# Editing a nanobody against Hanseniaspora MTR2

The surface this nanobody covers on MTR2, an mRNA transport regulator from Hanseniaspora, consists mainly of two helical stretches and the loop leading into the first. It mixes polar asparagine and glutamine side chains with a few hydrophobic ones.

Target sequence: MNNVDEKTLGFIDLCIKKIILHLDETSNNNKLQEFNNFFVQDPSVLKIIYNTVPYNDSVKFITDYYNIGPPSAHSIESFDFHLIPGLNNIVVSVSCKCKYDESGNDKQGNNINMMGQTGTTKRALLSTAFGVSLQLIIDGNKLIQQQALANTIMAFNYNIVYKPTDSLVSV

Starting nanobody: QVQLVESGGGLVQPRGSLRLSCAASGFTSPIVFMSWYRQAPGKEREMVSTIDLKRDKINYSDSVKGRFTISRDNAKNTVYLHMNSLKPEDTAVYYCNAFSADGNPWGQGTQVTVSS

This is the structural model for those sequences.
Amino acid sequence: MNNVDEKTLGFIDLCIKKIILHLDETSNNNKLQEFNNFFVQDPSVLKIIYNTVPYNDSVKFITDYYNIGPPSAHSIESFDFHLIPGLNNIVVSVSCKCKYDESGNDKQGNNINMMGQTGTTKRALLSTAFGVSLQLIIDGNKLIQQQALANTIMAFNYNIVYKPTDSLVSV
Amino acid sequence: QVQLVESGGGLVQPRGSLRLSCAASGFTSPIVFMSWYRQAPGKEREMVSTIDLKRDKINYSDSVKGRFTISRDNAKNTVYLHMNSLKPEDTAVYYCNAFSADGNPWGQGTQVTVSS
């Protein structure tokens, strides 16, 4: 028997998807500010790891992440979440695929077109997608009480766990 | 100690103009972008405009697009908000914000009042 109603489960699901969508933002500073606001600001609480690099400051993490390479598109394959007894922290595990723009969209207008067929439909060429593992700890009491992500992400652990050998993107 | 200081607020008539200034100091890392937000009585703080300090990227909220212009003076570490065609709905405290590895501070705010 579960005691979490369907509306609350749906809200948590939307929150997780919203966090993932911010990973793909490249052009809207209001969205970067919004993403930063999701993180807990107490450095004794906040734990961020991005591809083995630890951060104790969300502004630093987002600034560095914002400067990383071509635009990305994360695709959630699956996620699970559950509450930790006592504090009601929400532990989230996300399995994603991440594709980077390999169709020639670098800032200089260079076409990184793989040598595919001319005049036919091109896939997002050549990538099997990168495999990504993301783990989060979210303050469940605050999230549910305020109905918002502000100051709720306590831990953010992002790892590329598979890099396709045929990708032109260096990450 | 990072610090933002706003100035230029005041009382202005509808359809009038004002220029707000925000001077940044104490940053040792480059500021990525600076922003203007505003908060009217009884309302939540909302984004007005953002500007990158190294790239040619500017964002405006829909409510000010075409009337407000953000600009920067990198030598002075200062951004400006040029507000034209002011309406009573623009009445708010305007806050400056900076996004930097050194921090994400807010200024104290400057009052803008548009009254007939």

All structures and binding outcomes here are computed predictions, with nothing measured at the bench. Numbering is sequential along each chain, not an antibody scheme. Each step edits the parent, meaning the best design so far. Residues belong to the binder unless labelled as the target's.

## Step 1: Asp52 to Glu, Asn97 to Trp, Phe99 to Ala

In CDR2, Asp52 hydrogen-bonds to target Asn29. In CDR3, Asn97 grazes target Gln33, while Phe99 rests against target Gln33, Asn36, Val59 and Ile62.

The variant scores far below the parent, with no reliable docking prediction. Removing a ring that spans both helices is a plausible cause, though the bulky tryptophan or longer acid could also contribute.

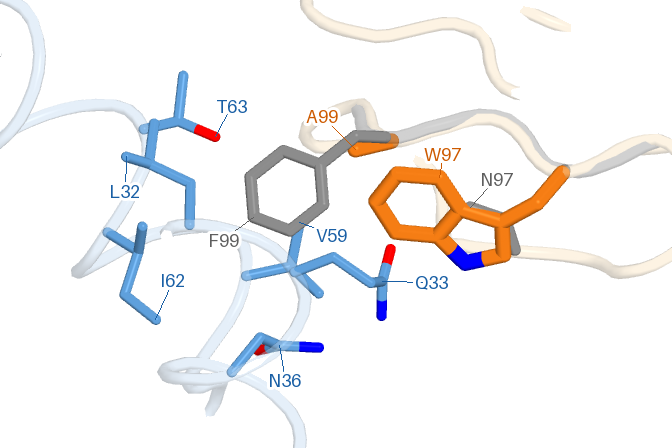
Phe99 to Ala and Asn97 to Trp, overlaid on the parent's pose near target Gln33, Val59 and Ile62, with old side chains gray, new ones orange and target residues blue. Only one of the repeated predictions is pictured each time, with dashes for its possible hydrogen bonds; the text goes by what most predictions agree on, which may be fewer bonds.

## Step 2: Ile51 to Val, Phe99 to Tyr, Ser100 to Asp

Ile51 has no steady target contact, Phe99 lies across the two helices, and Ser100 brushes target Val59.

This combination also scores far below the parent and cannot be placed with confidence. It adds a hydroxyl and a charge near hydrophobic target residues, where shedding water may be costly.

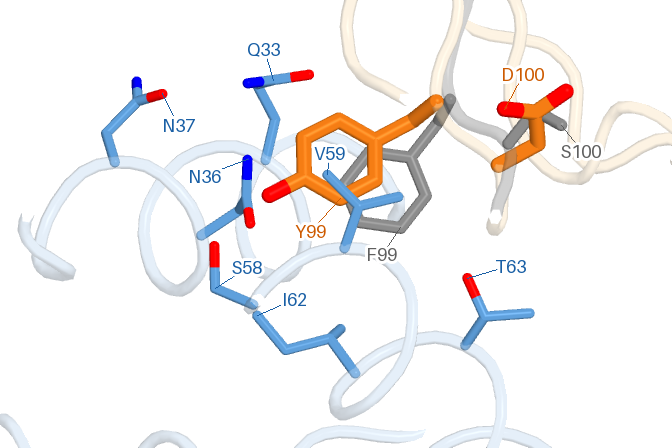
Phe99 to Tyr and Ser100 to Asp, overlaid on the parent's pose near target Asn36, Val59 and Ile62.

## Step 3: Phe33 to Leu, Asn59 to Lys, Phe99 to Tyr

Phe33 in CDR1 leans on target Asn29 and Leu32, Asn59 hydrogen-bonds to the backbone of target Asn29, and Phe99 covers target Val59 and Ile62.

The result scores plainly below the parent, and the binder docks differently. Leu33 now meets target Ala73, Lys99 and Leu126, Lys59 meets target Ala124 and Leu125, and Tyr99 meets target Ala73, Ser75, Lys97 and Lys99. The move suggests that the edits together spoil the original fit.

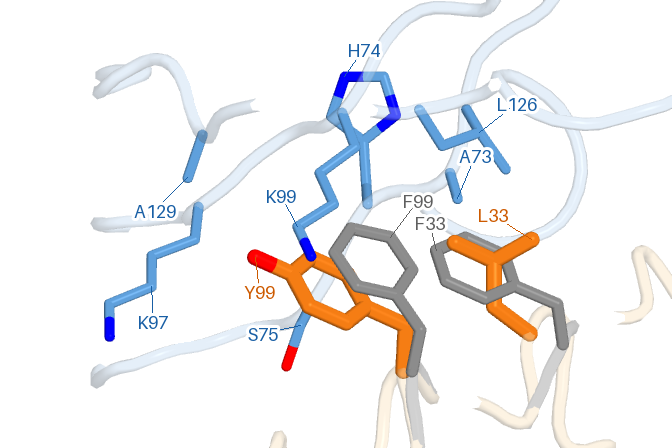
Phe99 to Tyr and Phe33 to Leu near target Ala73, Lys99 and Leu126, with the parent overlaid on the new pose.

## Step 4: Asp52 to Asn, Asn59 to Asp, Ser100 to Ile

Asp52 and Asn59 both hydrogen-bond to target Asn29, and Ser100 lightly touches target Val59.

The edited binder scores far below the parent. Both bonds disappear, as do Lys57's bond to target Asn29 and Asn104's packing against target Val59, while Ile100 only skims the helix. Aspartate's side chain cannot donate a hydrogen bond as asparagine's can, which may explain the loss at position 59.

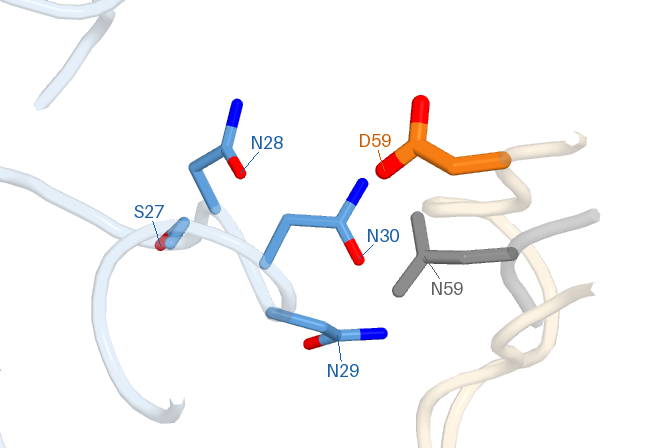
Asn59 to Asp beside target Ser27, Asn28, Asn29 and Asn30.

## Step 5: Val32 to His, Phe33 to Leu, Lys57 to Gln

Val32 contacts target Thr63 and Tyr66, and Phe33 contacts target Asn29 and Leu32. Lys57 hydrogen-bonds to target Asn29, Tyr66 and the Ser27 backbone.

These edits score far below the parent, leaving the binding position uncertain. CDR1 packing and a long hydrogen-bond donor change at once, so either could be responsible.

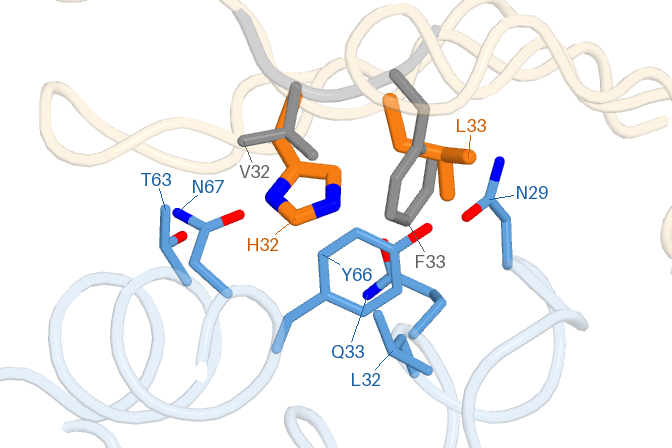
Phe33 to Leu and Val32 to His, overlaid on the parent's pose near target Asn29, Leu32, Thr63 and Tyr66.

## Step 6: Ser100 to Ala, Ala101 to Arg

Ser100 grazes target Val59, and Ala101 makes only faint contact with target Asp57, Val59, Lys60 and Thr63.

The pair scores plainly above the parent and is carried forward. Arg101 lies along target Lys60, Thr63 and Asp64, forming a salt bridge with Asp64, while Ala100 stays peripheral. Phe99 gains target Leu32, although Thr50 and Asp52 loosen from target Asn29, and Lys57 from target Ser27. Arginine's reach and charge offer the likeliest explanation, but neither edit is tested alone.

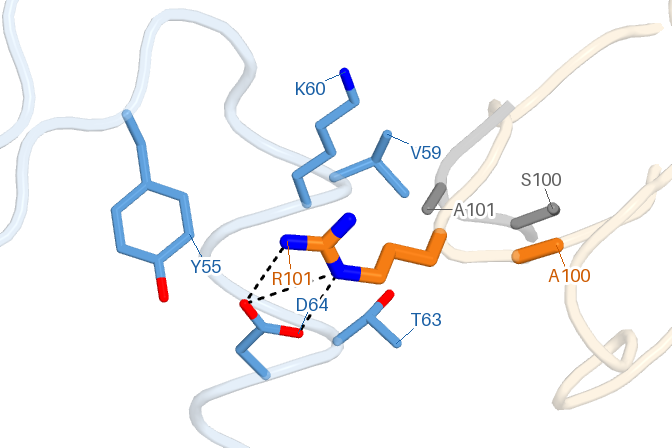
Ala101 to Arg and Ser100 to Ala beside target Val59, Lys60, Thr63 and Asp64.

## Step 7: Phe33 to Lys, Thr50 to Asn, Arg101 to Glu

Phe33 sits against target Asn29, Leu32 and Gln33, Thr50 skims target Asn29 and Asn30, and Arg101 pairs with target Asp64.

The variant scores far below the parent and yields no dependable complex. Glutamate would be expected to repel target Asp64, and lysine puts a charge where an aromatic ring fitted.

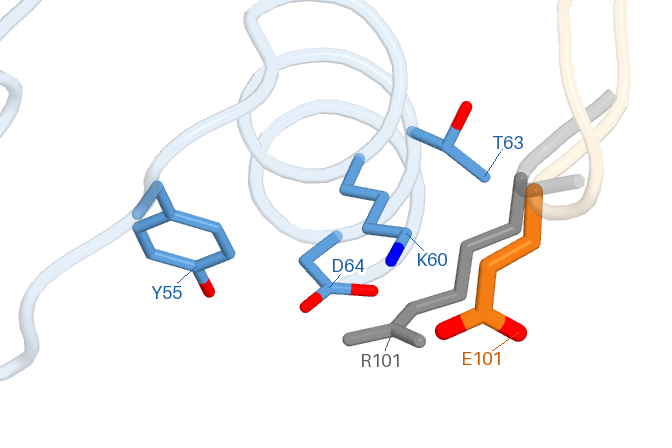
Arg101 to Glu, overlaid on the parent's pose near target Lys60, Thr63 and Asp64.

## Step 8: Val32 to Leu, Leu53 to Phe, Lys57 to Arg

In this parent, Val32 just reaches target Thr63, Leu53 has no steady contact, and Lys57 hydrogen-bonds to the target Ser27 backbone.

Scoring plainly above the parent, this design replaces it. Leu32 settles against target Thr63, while Phe53 still lacks a steady partner. Arg57 lies against target Ser27 and hydrogen-bonds to target Asn29 and the Thr26 backbone. Tyr37 gains a bond to target Asn30, and Thr50 and Asp52 re-engage target Asn29. Arginine's broad donor group probably suits this polar loop, though the credit is shared.

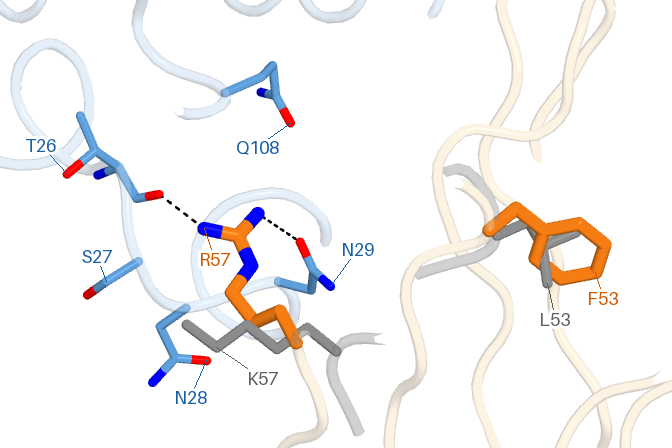
Lys57 to Arg and Leu53 to Phe, shown with target Thr26, Ser27, Asn29 and Gln108.

## Step 9: Asn97 to Thr, Asn104 to Tyr

Asn97 brushes target Gln33. Asn104, also in CDR3, hydrogen-bonds to target Gln33 and Asn36 and touches target Val59.

The design scores far below the parent. Tyr104 keeps target Gln33 and Val59 but loses Asn36, and Thr97 has no steady contact. Phe99 slips off target Gln33, and Tyr37 loses its bond to target Asn30. The larger ring may disturb its neighbors' fit.

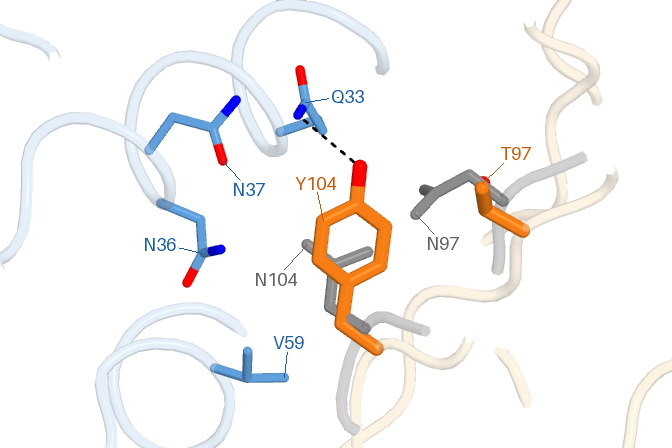
Asn104 to Tyr and Asn97 to Thr near target Gln33, Asn36 and Val59.

## Step 10: Asp52 to Asn, Gly103 to Trp

Asp52 hydrogen-bonds to target Asn29, and Gly103 in CDR3 skims target Val59.

Together the edits score far below the parent, and no trustworthy binding arrangement emerges. Tryptophan is the more drastic change and could crowd the helix or distort a turn that relies on glycine.

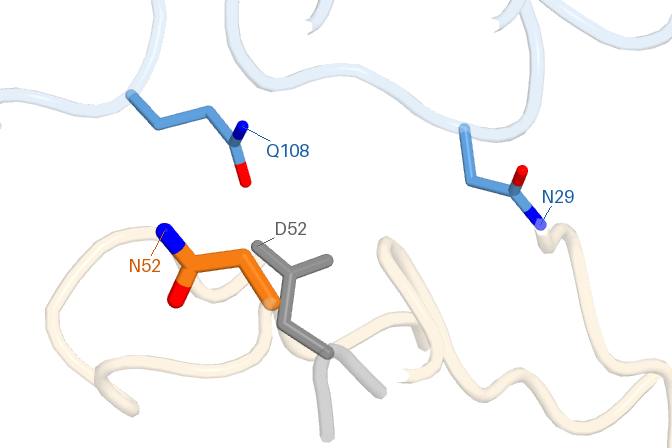
Asp52 to Asn, shown with target Asn29 and Gln108.

## Step 11: Arg101 to Leu, Gly103 to Ser

Arg101 contacts target Lys60 and Thr63 and bridges to target Asp64, while Gly103 grazes target Val59.

This pair scores far below the parent, again without convincing docking. Leucine cannot form the salt bridge, and serine may restrict the loop's backbone.

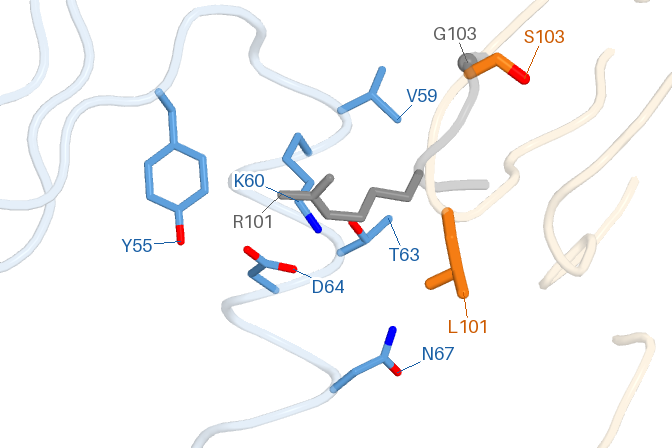
Arg101 to Leu and Gly103 to Ser near target Val59, Lys60, Thr63 and Asp64.

## Step 12: Arg55 to Tyr, Arg57 to Asn

Arg55 in CDR2 hydrogen-bonds to target Gln108 in a separate loop. Arg57 engages target Thr26, Ser27 and Asn29.

The outcome scores plainly below the parent. Tyr55 touches target Gln108 without bonding, and Asn57 only brushes target Ser27 and Asn29. Leu32 gains target Tyr66, but Tyr37 and Asp52 lose their bonds to target Asn30 and Asn29, respectively. Asparagine seems too short to do arginine's job here.

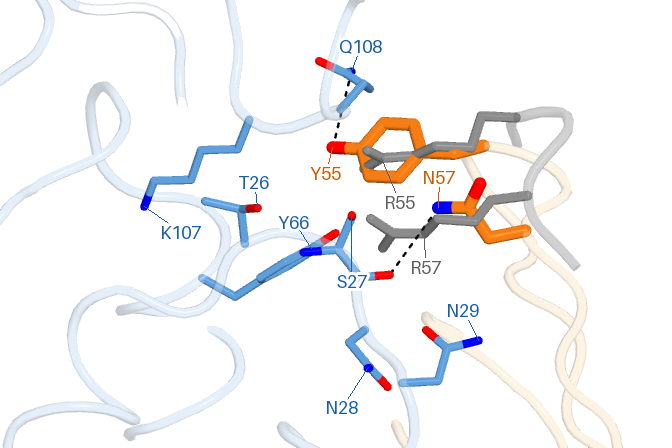
Arg55 to Tyr and Arg57 to Asn beside target Thr26, Ser27, Asn29 and Gln108.

## Step 13: Ser35 to Gly, Asp52 to Asn

Ser35 in CDR1 has no steady target contact, and Asp52 hydrogen-bonds to target Asn29.

The variant scores plainly above the parent and takes its place. Gly35 has no steady contact either, and Asn52 merely grazes target Asn29. Arg57 adds contact with target Thr26 and a backbone-mediated bond to target Asn29, and Tyr37 nestles against target Asn30. Arg55 loosens from target Gln108, and Asn104 loses its bond to target Asn36.

The edited residues' contacts do not explain the gain, which may reflect a small repositioning. Asn52 also appeared in steps 4 and 10, so those losses may owe more to the accompanying edits.

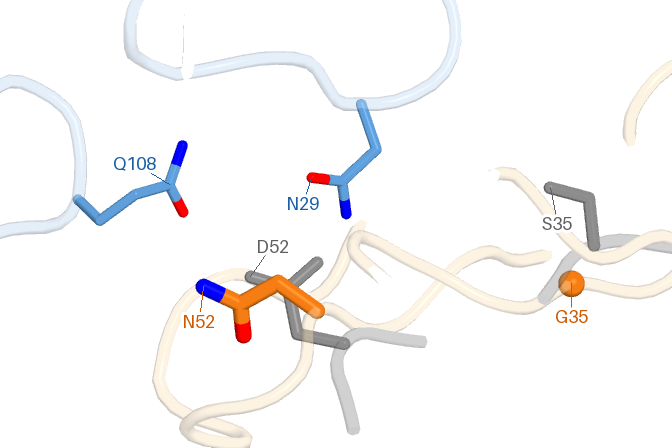
Asp52 to Asn and Ser35 to Gly, shown with target Asn29 and Gln108.

## Step 14: Leu32 to Val, Arg101 to Ser

Leu32 now only skims the target, around Thr63 and Tyr66. Arg101 lies along target Lys60, Thr63 and Asp64, with its salt bridge intact.

The new design scores plainly below the parent. Val32 remains marginal, and Ser101 keeps only target Thr63, though Phe99 picks up target Leu32. Losing arginine's reach and salt bridge is the likely cost.

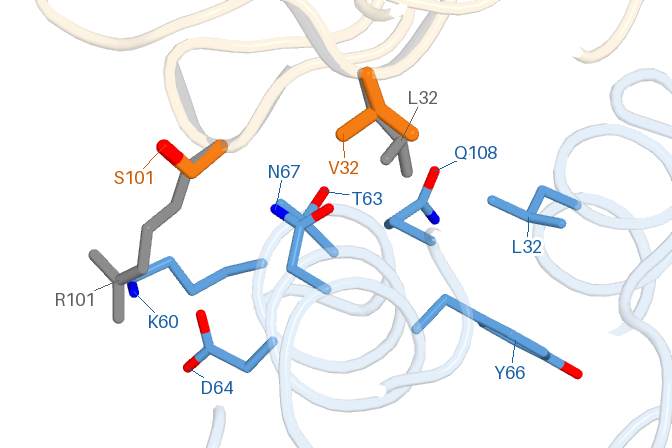
Arg101 to Ser and Leu32 to Val near target Lys60, Thr63, Asp64 and Tyr66.

## Step 15: Asn97 to Ser, Phe99 to Tyr, Gly103 to Asn

Asn97 now hydrogen-bonds to target Gln33, Phe99 spans the helices, and Gly103 brushes target Val59.

The trio scores far below the parent, with its placement unresolved. Tyrosine at 99 and replacements for Gly103 have each accompanied earlier losses, and serine may fall short of target Gln33.

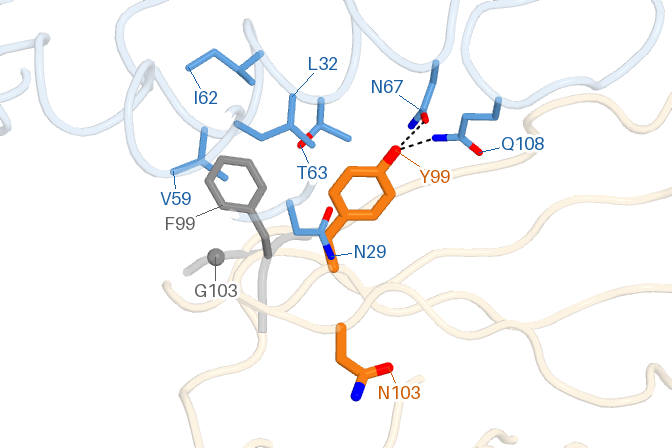
Phe99 to Tyr and Gly103 to Asn near target Leu32, Val59, Ile62 and Thr63.

## Step 16: Thr50 to Gln, Arg101 to Lys

Thr50 in CDR2 fits against target Asn29 and hydrogen-bonds to it, while Arg101 pairs with target Asp64.

This variant scores far below the parent and has no well-supported docking. Lysine preserves the charge, so arginine's shape may matter too, or the longer glutamine may crowd target Asn29.

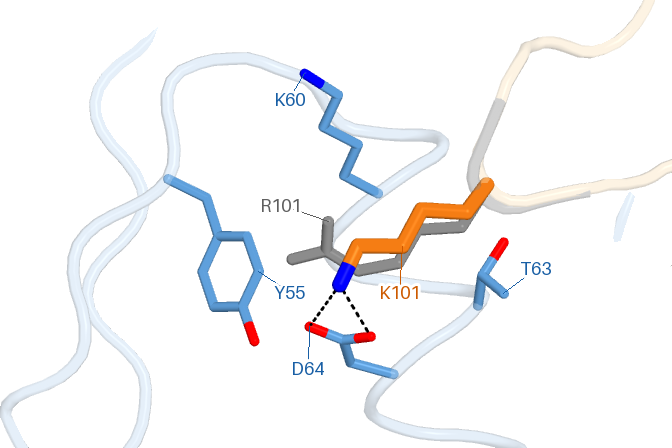
Arg101 to Lys beside target Lys60, Thr63 and Asp64.

## Step 17: Ala100 to Val, Arg101 to Ser

Ala100 grazes target Val59 and Thr63, and Arg101 holds the salt bridge to target Asp64.

The pair scores far below the parent. Val100 adds no firm contact and Ser101 retains only target Thr63, although Arg57 gains a bond to target Gln108. The drop exceeds that of step 14, which also had Ser101, hinting that valine at 100 carries its own cost.

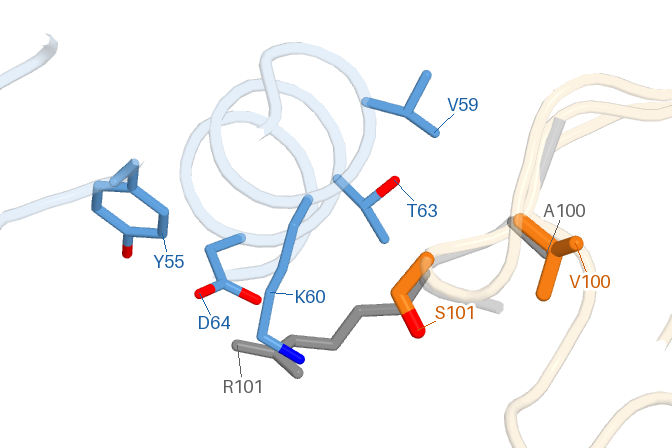
Arg101 to Ser and Ala100 to Val near target Val59, Lys60, Thr63 and Asp64.

## The best design and what the target wants

The best design comes from step 13. It scores far above the starting nanobody and has a confidently predicted interface. It carries Val32 to Leu, Ser35 to Gly, Asp52 to Asn, Leu53 to Phe, Lys57 to Arg, Ser100 to Ala and Ala101 to Arg.

Final nanobody: QVQLVESGGGLVQPRGSLRLSCAASGFTSPILFMGWYRQAPGKEREMVSTINFKRDRINYSDSVKGRFTISRDNAKNTVYLHMNSLKPEDTAVYYCNAFARDGNPWGQGTQVTVSS

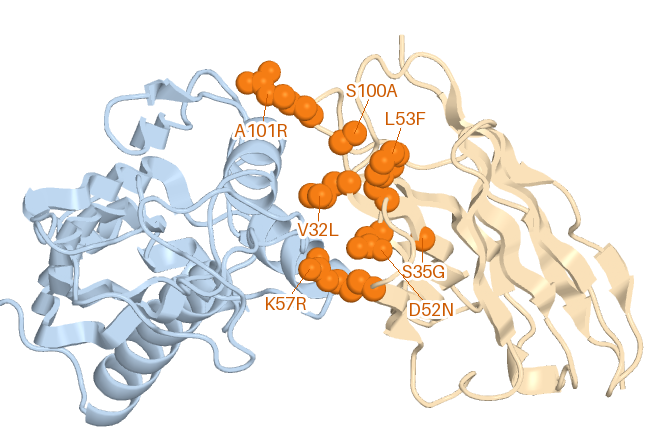
The whole final complex, with the target pale blue, the binder pale orange and side chains that differ from the start as orange spheres.

On the helices, the predictions favor aromatic packing with polar support. Phe99 covers target Gln33, Asn36, Val59 and Ile62, Phe33 covers target Asn29 and Leu32, and the compact amides of Asn97 and Asn104 bond to target Gln33. Arg101 supplies a long, positive side chain for target Asp64.

Around target Thr26 to Asn30, they favor hydrogen-bonding groups: a long arginine at 57, asparagine at 59 and a small threonine at 50. Framework Tyr37 and Met47 cover target Asn30, and Lys54 and Arg57 reach the backbone of target Gly109 and Lys107, respectively.

Since every step combines edits, the warnings are inferences. The predictions argue against replacing either phenylalanine, even with tyrosine at 99, and against swapping Arg101, even for lysine. They also disfavor a shorter side chain at 57, a charge at 59, and added bulk at 50, 100, 103 or 104.